Q: The target, a virion structural protein, has this sequence: MGELSTFDLIGGRVSPSISRGASITLLQKEMLINATPHVITIISKQGVQQDSKKQFLAETVEVVREIPPSGVLPRVSMSNSPAGEIDGIAIESVVYGQIEGLPEYQDDVYYIVSGLVATAAAKIGRTDCLAPGGLVRDKNNPGVIIGCLFLQKP

The starting minibinder, 92 residues long, is: GLSIKELLNDGNFRIMLFLFQYVEEYGDEKQRKKMRKFLRKFRKAKTPEKRRKVFDKFQEAFDKQFPYGDGDADADFDLSGFNLEEIEKILQ

A model of the two together, with the target as the first chain:
Amino acid sequence: MGELSTFDLIGGRVSPSISRGASITLLQKEMLINATPHVITIISKQGVQQDSKKQFLAETVEVVREIPPSGVLPRVSMSNSPAGEIDGIAIESVVYGQIEGLPEYQDDVYYIVSGLVATAAAKIGRTDCLAPGGLVRDKNNPGVIIGCLFLQKP
Amino acid sequence: GLSIKELLNDGNFRIMLFLFQYVEEYGDEKQRKKMRKFLRKFRKAKTPEKRRKVFDKFQEAFDKQFPYGDGDADADFDLSGFNLEEIEKILQ
Repeated sequence: MGELSTFDLIGGRVSPSISRGASITLLQKEMLINATPHVITIISKQGVQQDSKKQFLAETVEVVREIPPSGVLPRVSMSNSPAGEIDGIAIESVVYGQIEGLPEYQDDVYYIVSGLVATAAAKIGRTDCLAPGGLVRDKNNPGVIIGCLFLQKP
Repeated sequence: GLSIKELLNDGNFRIMLFLFQYVEEYGDEKQRKKMRKFLRKFRKAKTPEKRRKVFDKFQEAFDKQFPYGDGDADADFDLSGFNLEEIEKILQ
């Protein structure tokens, strides 16, 4: 009575030594971090129409996912610095968009950011910044964006 | 303040213009008036530090009012196409 059958312990359950399989699966999962101040709503293409101006419109939507803000809020700025002159004409060096508040690159981590930030990040060699794309408007109130169809790379 | 030509050459003002195009298309009258005031304040600011402060506040206000921001806009970051006539219309 003091022994459990080896078959019962092995045959029906994941052993403690095999839990690495679940860990491996978790390590392969990509992280998606909403680096905007708002919930990002991903919408199914079902029932979405496109008008003559290529705007996406819907009366009702099927929500695929809502991604809450993370608190990460990168910003772009630009500056010029003096670079001399030629024939009395000033030359300035344009410093392309500096990105403040973007975390350091990490494998399998992606950030949802504004289109402006995504473009600036791509120019400095970041491949982990995505912007909402395929913005869907309320057909009855087209000034209101109700979600996006996909995330896009610049 | 800065001349319109100086504004066109200011990188942060060009970012404000890019975002303001979205405000003009999708904002209501209150939002357009509010965001346009930031553009005027930027023009009138006397130091680069005050202009940067206006720029930062513009971005904060934009993010608060427009959840999906410039997502419909062309992802091309090149803002070189603005002209004096467009700037005058915006600053009216």

Where do they meet?

A: Binder helices 2 and 4 lie against target V76, S77 and M78. Binder Y68 nestles among target I40, P132, L135 and I145, while binder D70 hydrogen-bonds to the target backbone at G115 and L116. All structures and binding changes here are a computational model's predictions, not measurements.

Q: With that as the first template, what does N9H/I15V do?

A: Binder N9 hydrogen-bonds through its backbone to target N80, and I15 rests against target V76, S77 and M78. The variant is inferior by the score and cannot be placed reliably. Valine may be too short here, though histidine could share the blame.

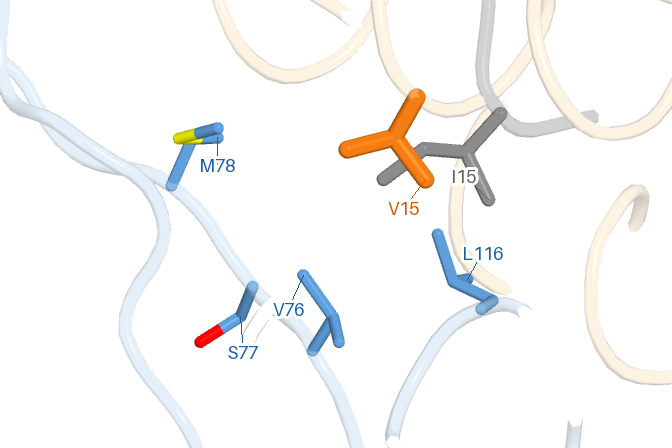
I15V is shown with the old side chain gray, the new one orange, and target V76, S77, M78 and L116 blue. The close-ups each come from a single predicted structure, whose polar contacts are dashed; the description keeps to bonds found in a majority of the models.

Q: What about G11L/G71R?

A: G11 in helix 2 grazes target M78, and G71 in helix 5 skims target P132, L135 and Q152. By the score, this pair is far inferior. Its placement is uncertain; either larger side chain might crowd the interface.

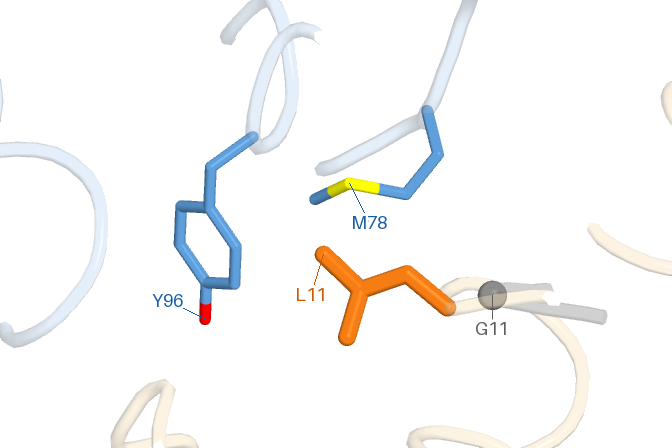
G11L appears beside target M78 and Y96.

Q: How does Y26V/F77M fare?

A: Binder Y26 leans on target R137, while loop residue F77 has no lasting partner. The score is about level, so the template stays. V26 hardly reaches that arginine, but M77 meets target M78 and L116, so a loss and a gain may cancel.

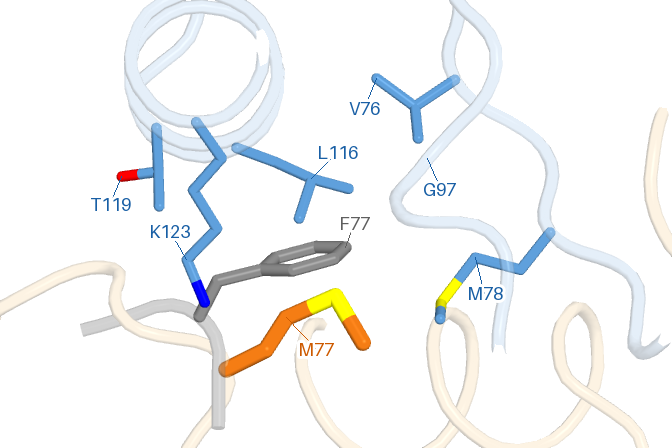
F77M is drawn with target residues including M78 and L116.

Q: And Q59L/Y68G?

A: Q59 in helix 4 hydrogen-bonds to the target's V76 backbone. Loop residue Y68 occupies its hydrophobic patch and bonds to the target's T41 backbone. The result is far inferior by the score, with no dependable pose. Leucine's side chain cannot hydrogen-bond and glycine leaves the patch bare, so both losses probably matter.

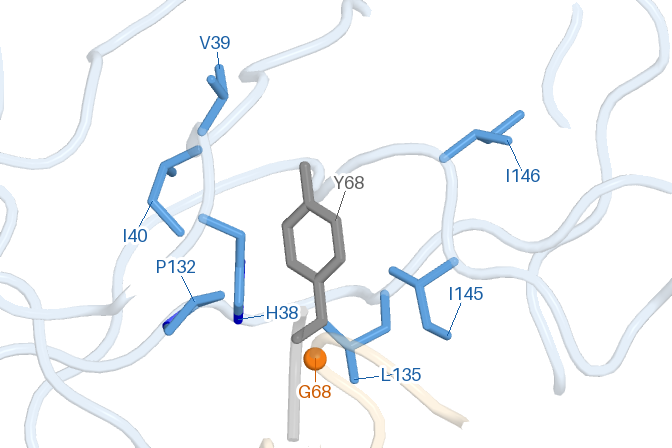
Y68G is shown among target H38, I40, P132, L135 and I145.

Q: What happens with G11R/K64R?

A: G11 lightly contacts target M78, as helix 4's K64 does target H38. This round is far inferior by the score, and no convincing arrangement emerges. Since lysine to arginine is conservative, bulk at position 11 is the likelier cause.

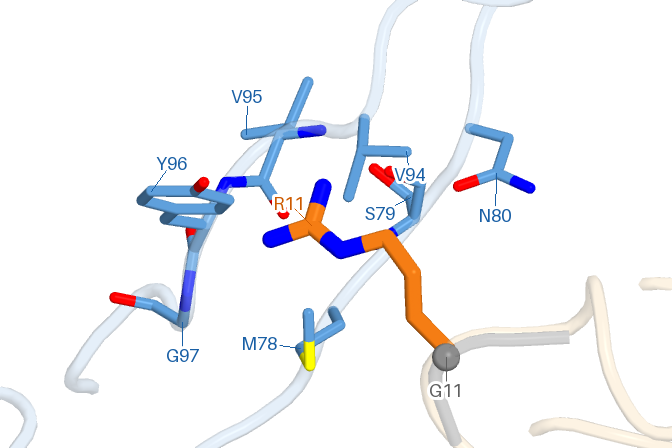
G11R is laid onto the earlier design's pose, near target M78, N80 and Y96.

Q: What does D56F/F77M give?

A: D56 in helix 4 only brushes target R75, and F77 has no stable contact. The variant is superior by the score and becomes the template. F56 lies against target R75, S77 and E100, while M77 just grazes target M78. The ring plausibly covers more surface and removes a negative charge near that glutamate, although neither substitution is tested alone.

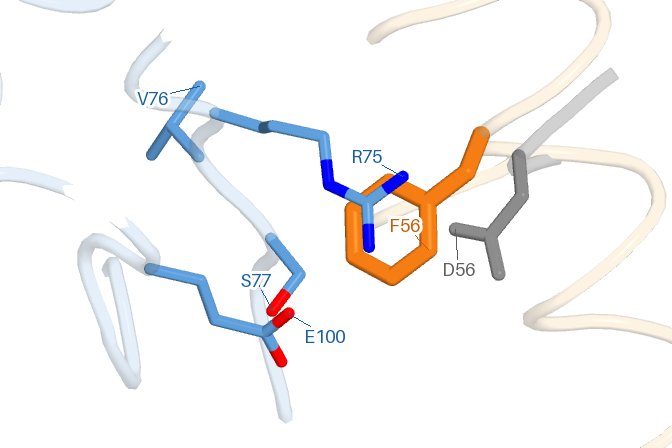
D56F appears with target R75, V76, S77 and E100.

Q: From there, what about R14Q/E24L?

A: Neither helix 2 residue holds a target contact. The pair proves inferior by the score. Q14 faintly touches target V94, L24 finds no partner, and binder R52 loses a hydrogen bond to target S77, which suggests an indirect effect.

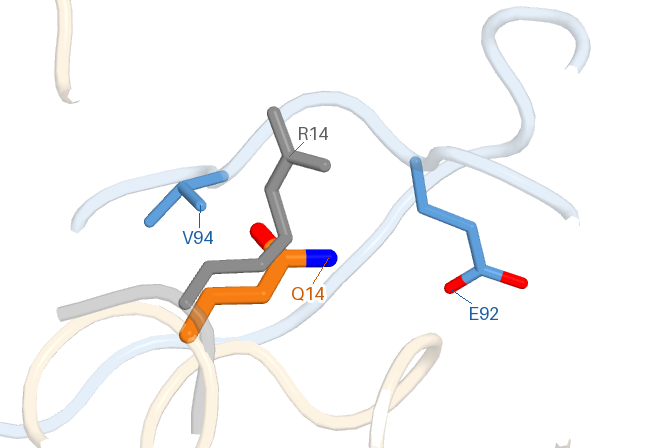
R14Q is drawn near target E92 and V94.

Q: How about I15L/Y22A?

A: In helix 2, I15 now rests on target M78, and Y22 skims target R137, G143 and I145. By the score the variant is far inferior, and its position is unresolved. Removing the tyrosine ring is the more drastic change and may cost support that its light contacts understate.

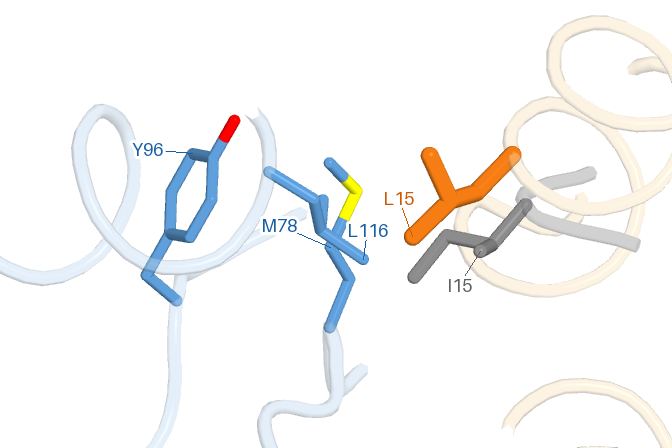
I15L is shown beside target M78, Y96 and L116.

Q: What comes of N12S/Y22F/F56E/A75V?

A: Binder N12 meets target S77 and bonds to the target's M78 backbone. Y22 and F56 sit as just described, and A75 grazes target T119 and K123. This set is far inferior by the score, without a trustworthy pose. Glutamate replaces the ring with a charge that target E100 may repel, and serine may be too short for asparagine's bond.

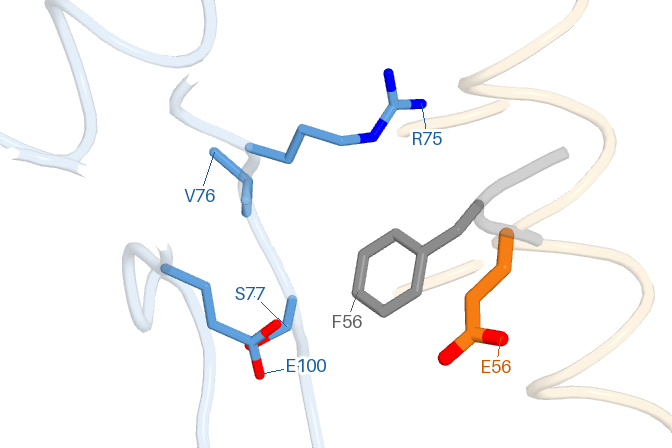
F56E appears with target R75, V76, S77 and E100.

Q: And R52K/G71I?

A: R52 in helix 4 hydrogen-bonds to target S77 and forms a salt bridge with target E100; G71 brushes target G115. The pair is superior by the score, and both carry forward. K52 keeps the salt bridge, while I71 settles against target A131, P132 and L135. Covering that nonpolar surface is a likely benefit, though lysine's share cannot be separated.

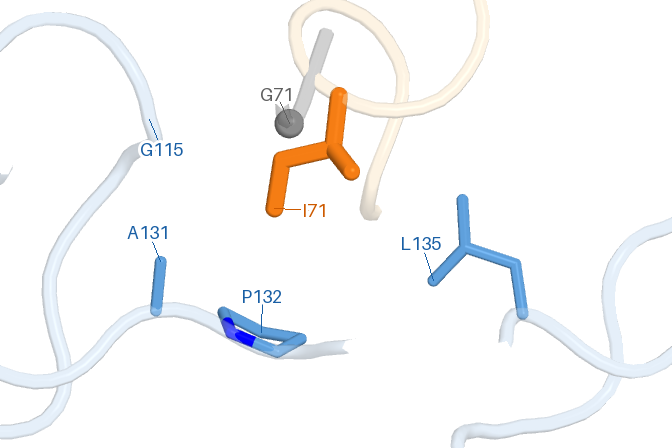
G71I is drawn with target G115, A131, P132 and L135.

Q: What does F56H/D63T do to this template?

A: F56 spans target R75, V76, S77 and E100, and D63, further along helix 4, meets target P37. The outcome is far inferior by the score, with no reliable placement. The more polar histidine may replace phenylalanine poorly, and threonine may unsettle the helix.

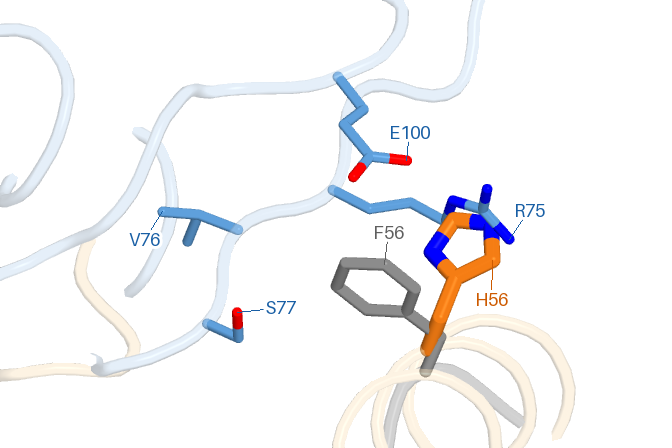
F56H is laid onto the earlier design's pose, by target R75, V76, S77 and E100.

Q: How does F55I/Q65S compare?

A: In helix 4, F55 lies against target S77, and Q65 has no regular partner. The score is essentially unchanged, and the template stands. I55 grazes target V76 and S65 stays uninvolved, suggesting that position 55 can manage without a ring.

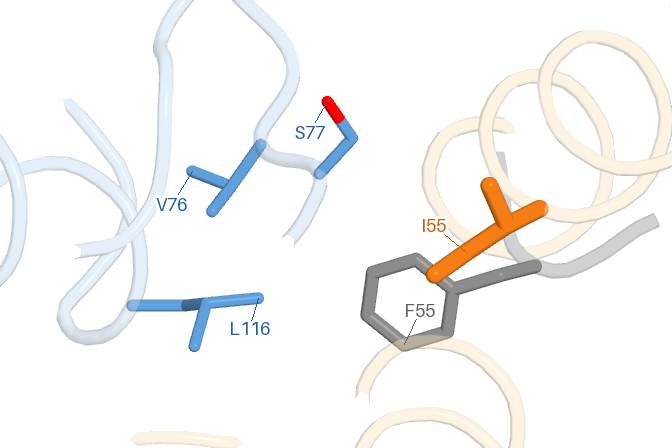
F55I is shown near target V76, S77 and L116.

Q: What about G11N/N12A/F55V/F56L?

A: All four face the target stretch from R75 to M78, where binder N12 makes its hydrogen bond. By the score, the combination is far inferior. No pose is dependable, but losing that bond, shrinking two rings and enlarging position 11 could each contribute.

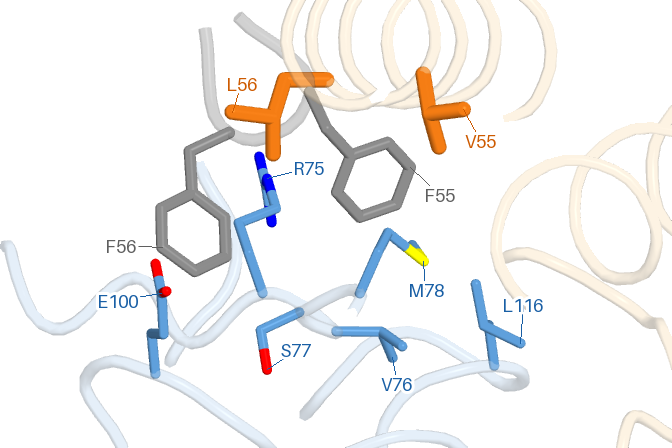
F56L/F55V appears with target residues including R75, V76, S77 and E100.

Q: What happens with R14Q/I15L/D28T/D72G?

A: R14 and loop residue D28 lack lasting contacts, and I15 meets target M78. D72 in helix 5 touches target L135 and I145 and forms a salt bridge with target R137. This variant is superior by the score and becomes the template.

L15 now rests on target L116, G72 keeps only faint contacts, and Q14 and T28 have no steady partners. Binder D76 pairs with target R137 and hydrogen-bonds to target Q55, while binder Y22 bonds to the target's G143 backbone. Glycine may let helix 5 resettle, but no single substitution can take credit. R14Q and I15L both appear in earlier inferior pairs, so context evidently matters.

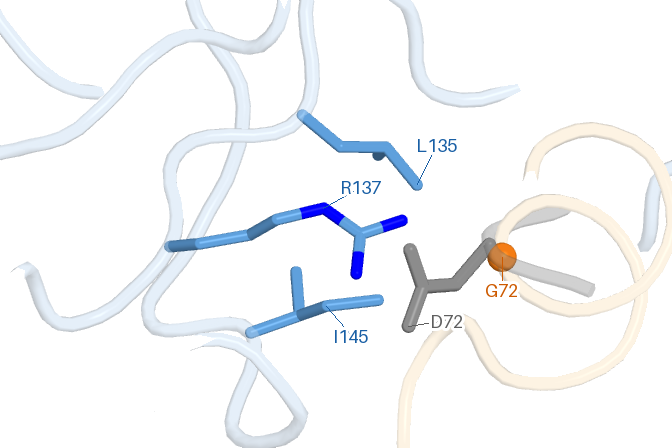
D72G is drawn beside target L135, R137 and I145.

Q: And F18V/A73L?

A: Neither F18 in helix 2 nor A73 in helix 5 steadily touches the target now. The pair is far inferior by the score. V18 has no partner and L73 brushes target T119, while binder Y22 and Y68 lose hydrogen bonds to target G143 and H38, respectively. Altered packing within the binder may be shifting the interface.

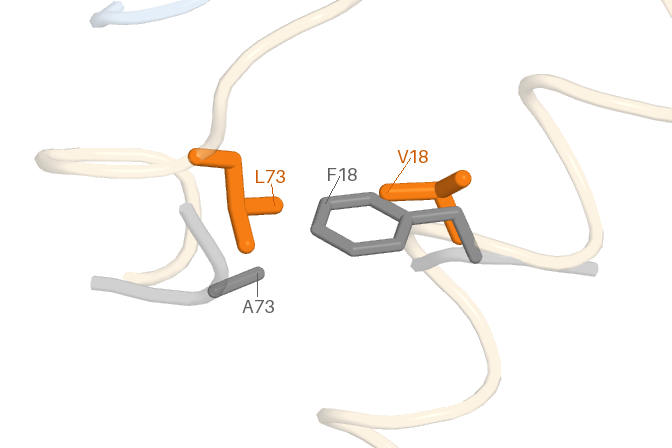
A73L/F18V is shown with the old binder laid onto the new pose and no target residue close enough to draw.

Q: How does E24R/Y26F/F56E/I71A fare?

A: E24 has no partner, Y26 meets target G143, F56 covers its patch beside target E100, and I71 contacts target G115, P132 and L135. This round comes out far inferior by the score and cannot be positioned with confidence. Stripping hydrophobic contact from both 56 and 71 is a plausible cause.

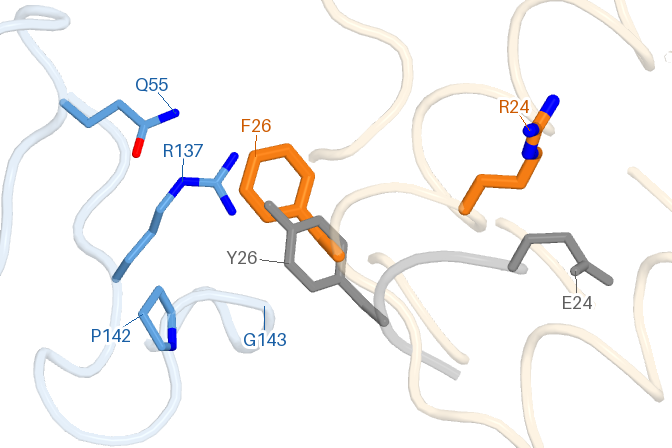
Y26F/E24R appears with target Q55, R137, P142 and G143.

Q: What about I4A/A73L?

A: I4 in helix 1, like A73, makes no consistent target contact. By the score, the variant is far inferior. Neither new residue gains a partner, yet binder K52, F56 and Y68 lose some of their interactions. The contacts do not explain why, though A73L now features in two large setbacks.

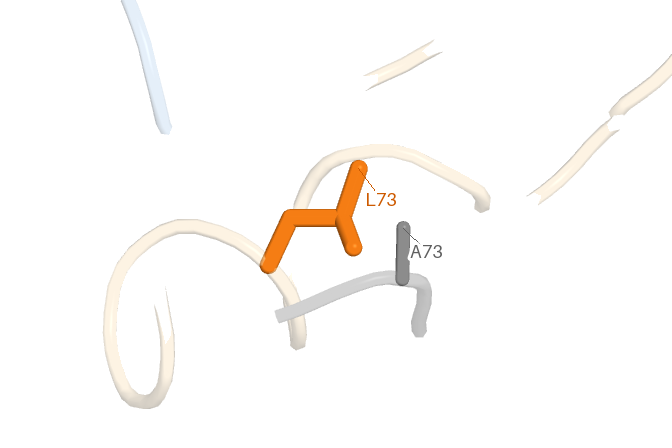
A73L is shown with no target residue near enough to draw.

Q: Which design is best overall?

A: The one carrying R14Q/I15L/D28T/R52K/D56F/G71I/D72G/F77M is far superior to the start by the score, with a confidently predicted interface. Its sequence is: GLSIKELLNDGNFQLMLFLFQYVEEYGTEKQRKKMRKFLRKFRKAKTPEKRKKVFFKFQEAFDKQFPYGDIGADADMDLSGFNLEEIEKILQ

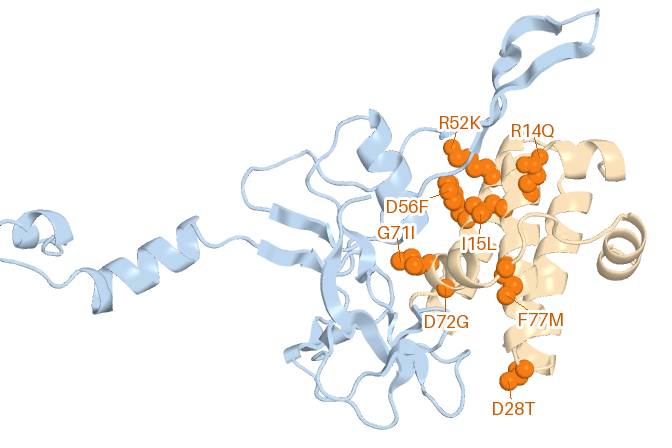
The whole final complex shows the target pale blue, the binder pale orange and the side chains that differ from the start as orange spheres.

Q: What does this target want from a binder?

A: The predictions favor hydrophobic cover in two places: an aromatic ring at binder position 56 against target R75 to S77, and binder Y68 with an aliphatic I71 around target P132 and L135. Binder L15 adds nonpolar contact with target L116.

Around these, they favor polar side chains that reach the target backbone, at binder N12, Y22, Q59 and D70. Complementary charges complete the modelled interface, with binder K52 facing target E100 and binder D76 facing target R137.

They disfavor larger residues at binder positions 11 and 73, polar replacements for F56, and removal of the rings at 18, 22 or 68. Those cautions are inferences from combined substitutions, but they suggest that even residues with little target contact can help hold the interface in shape.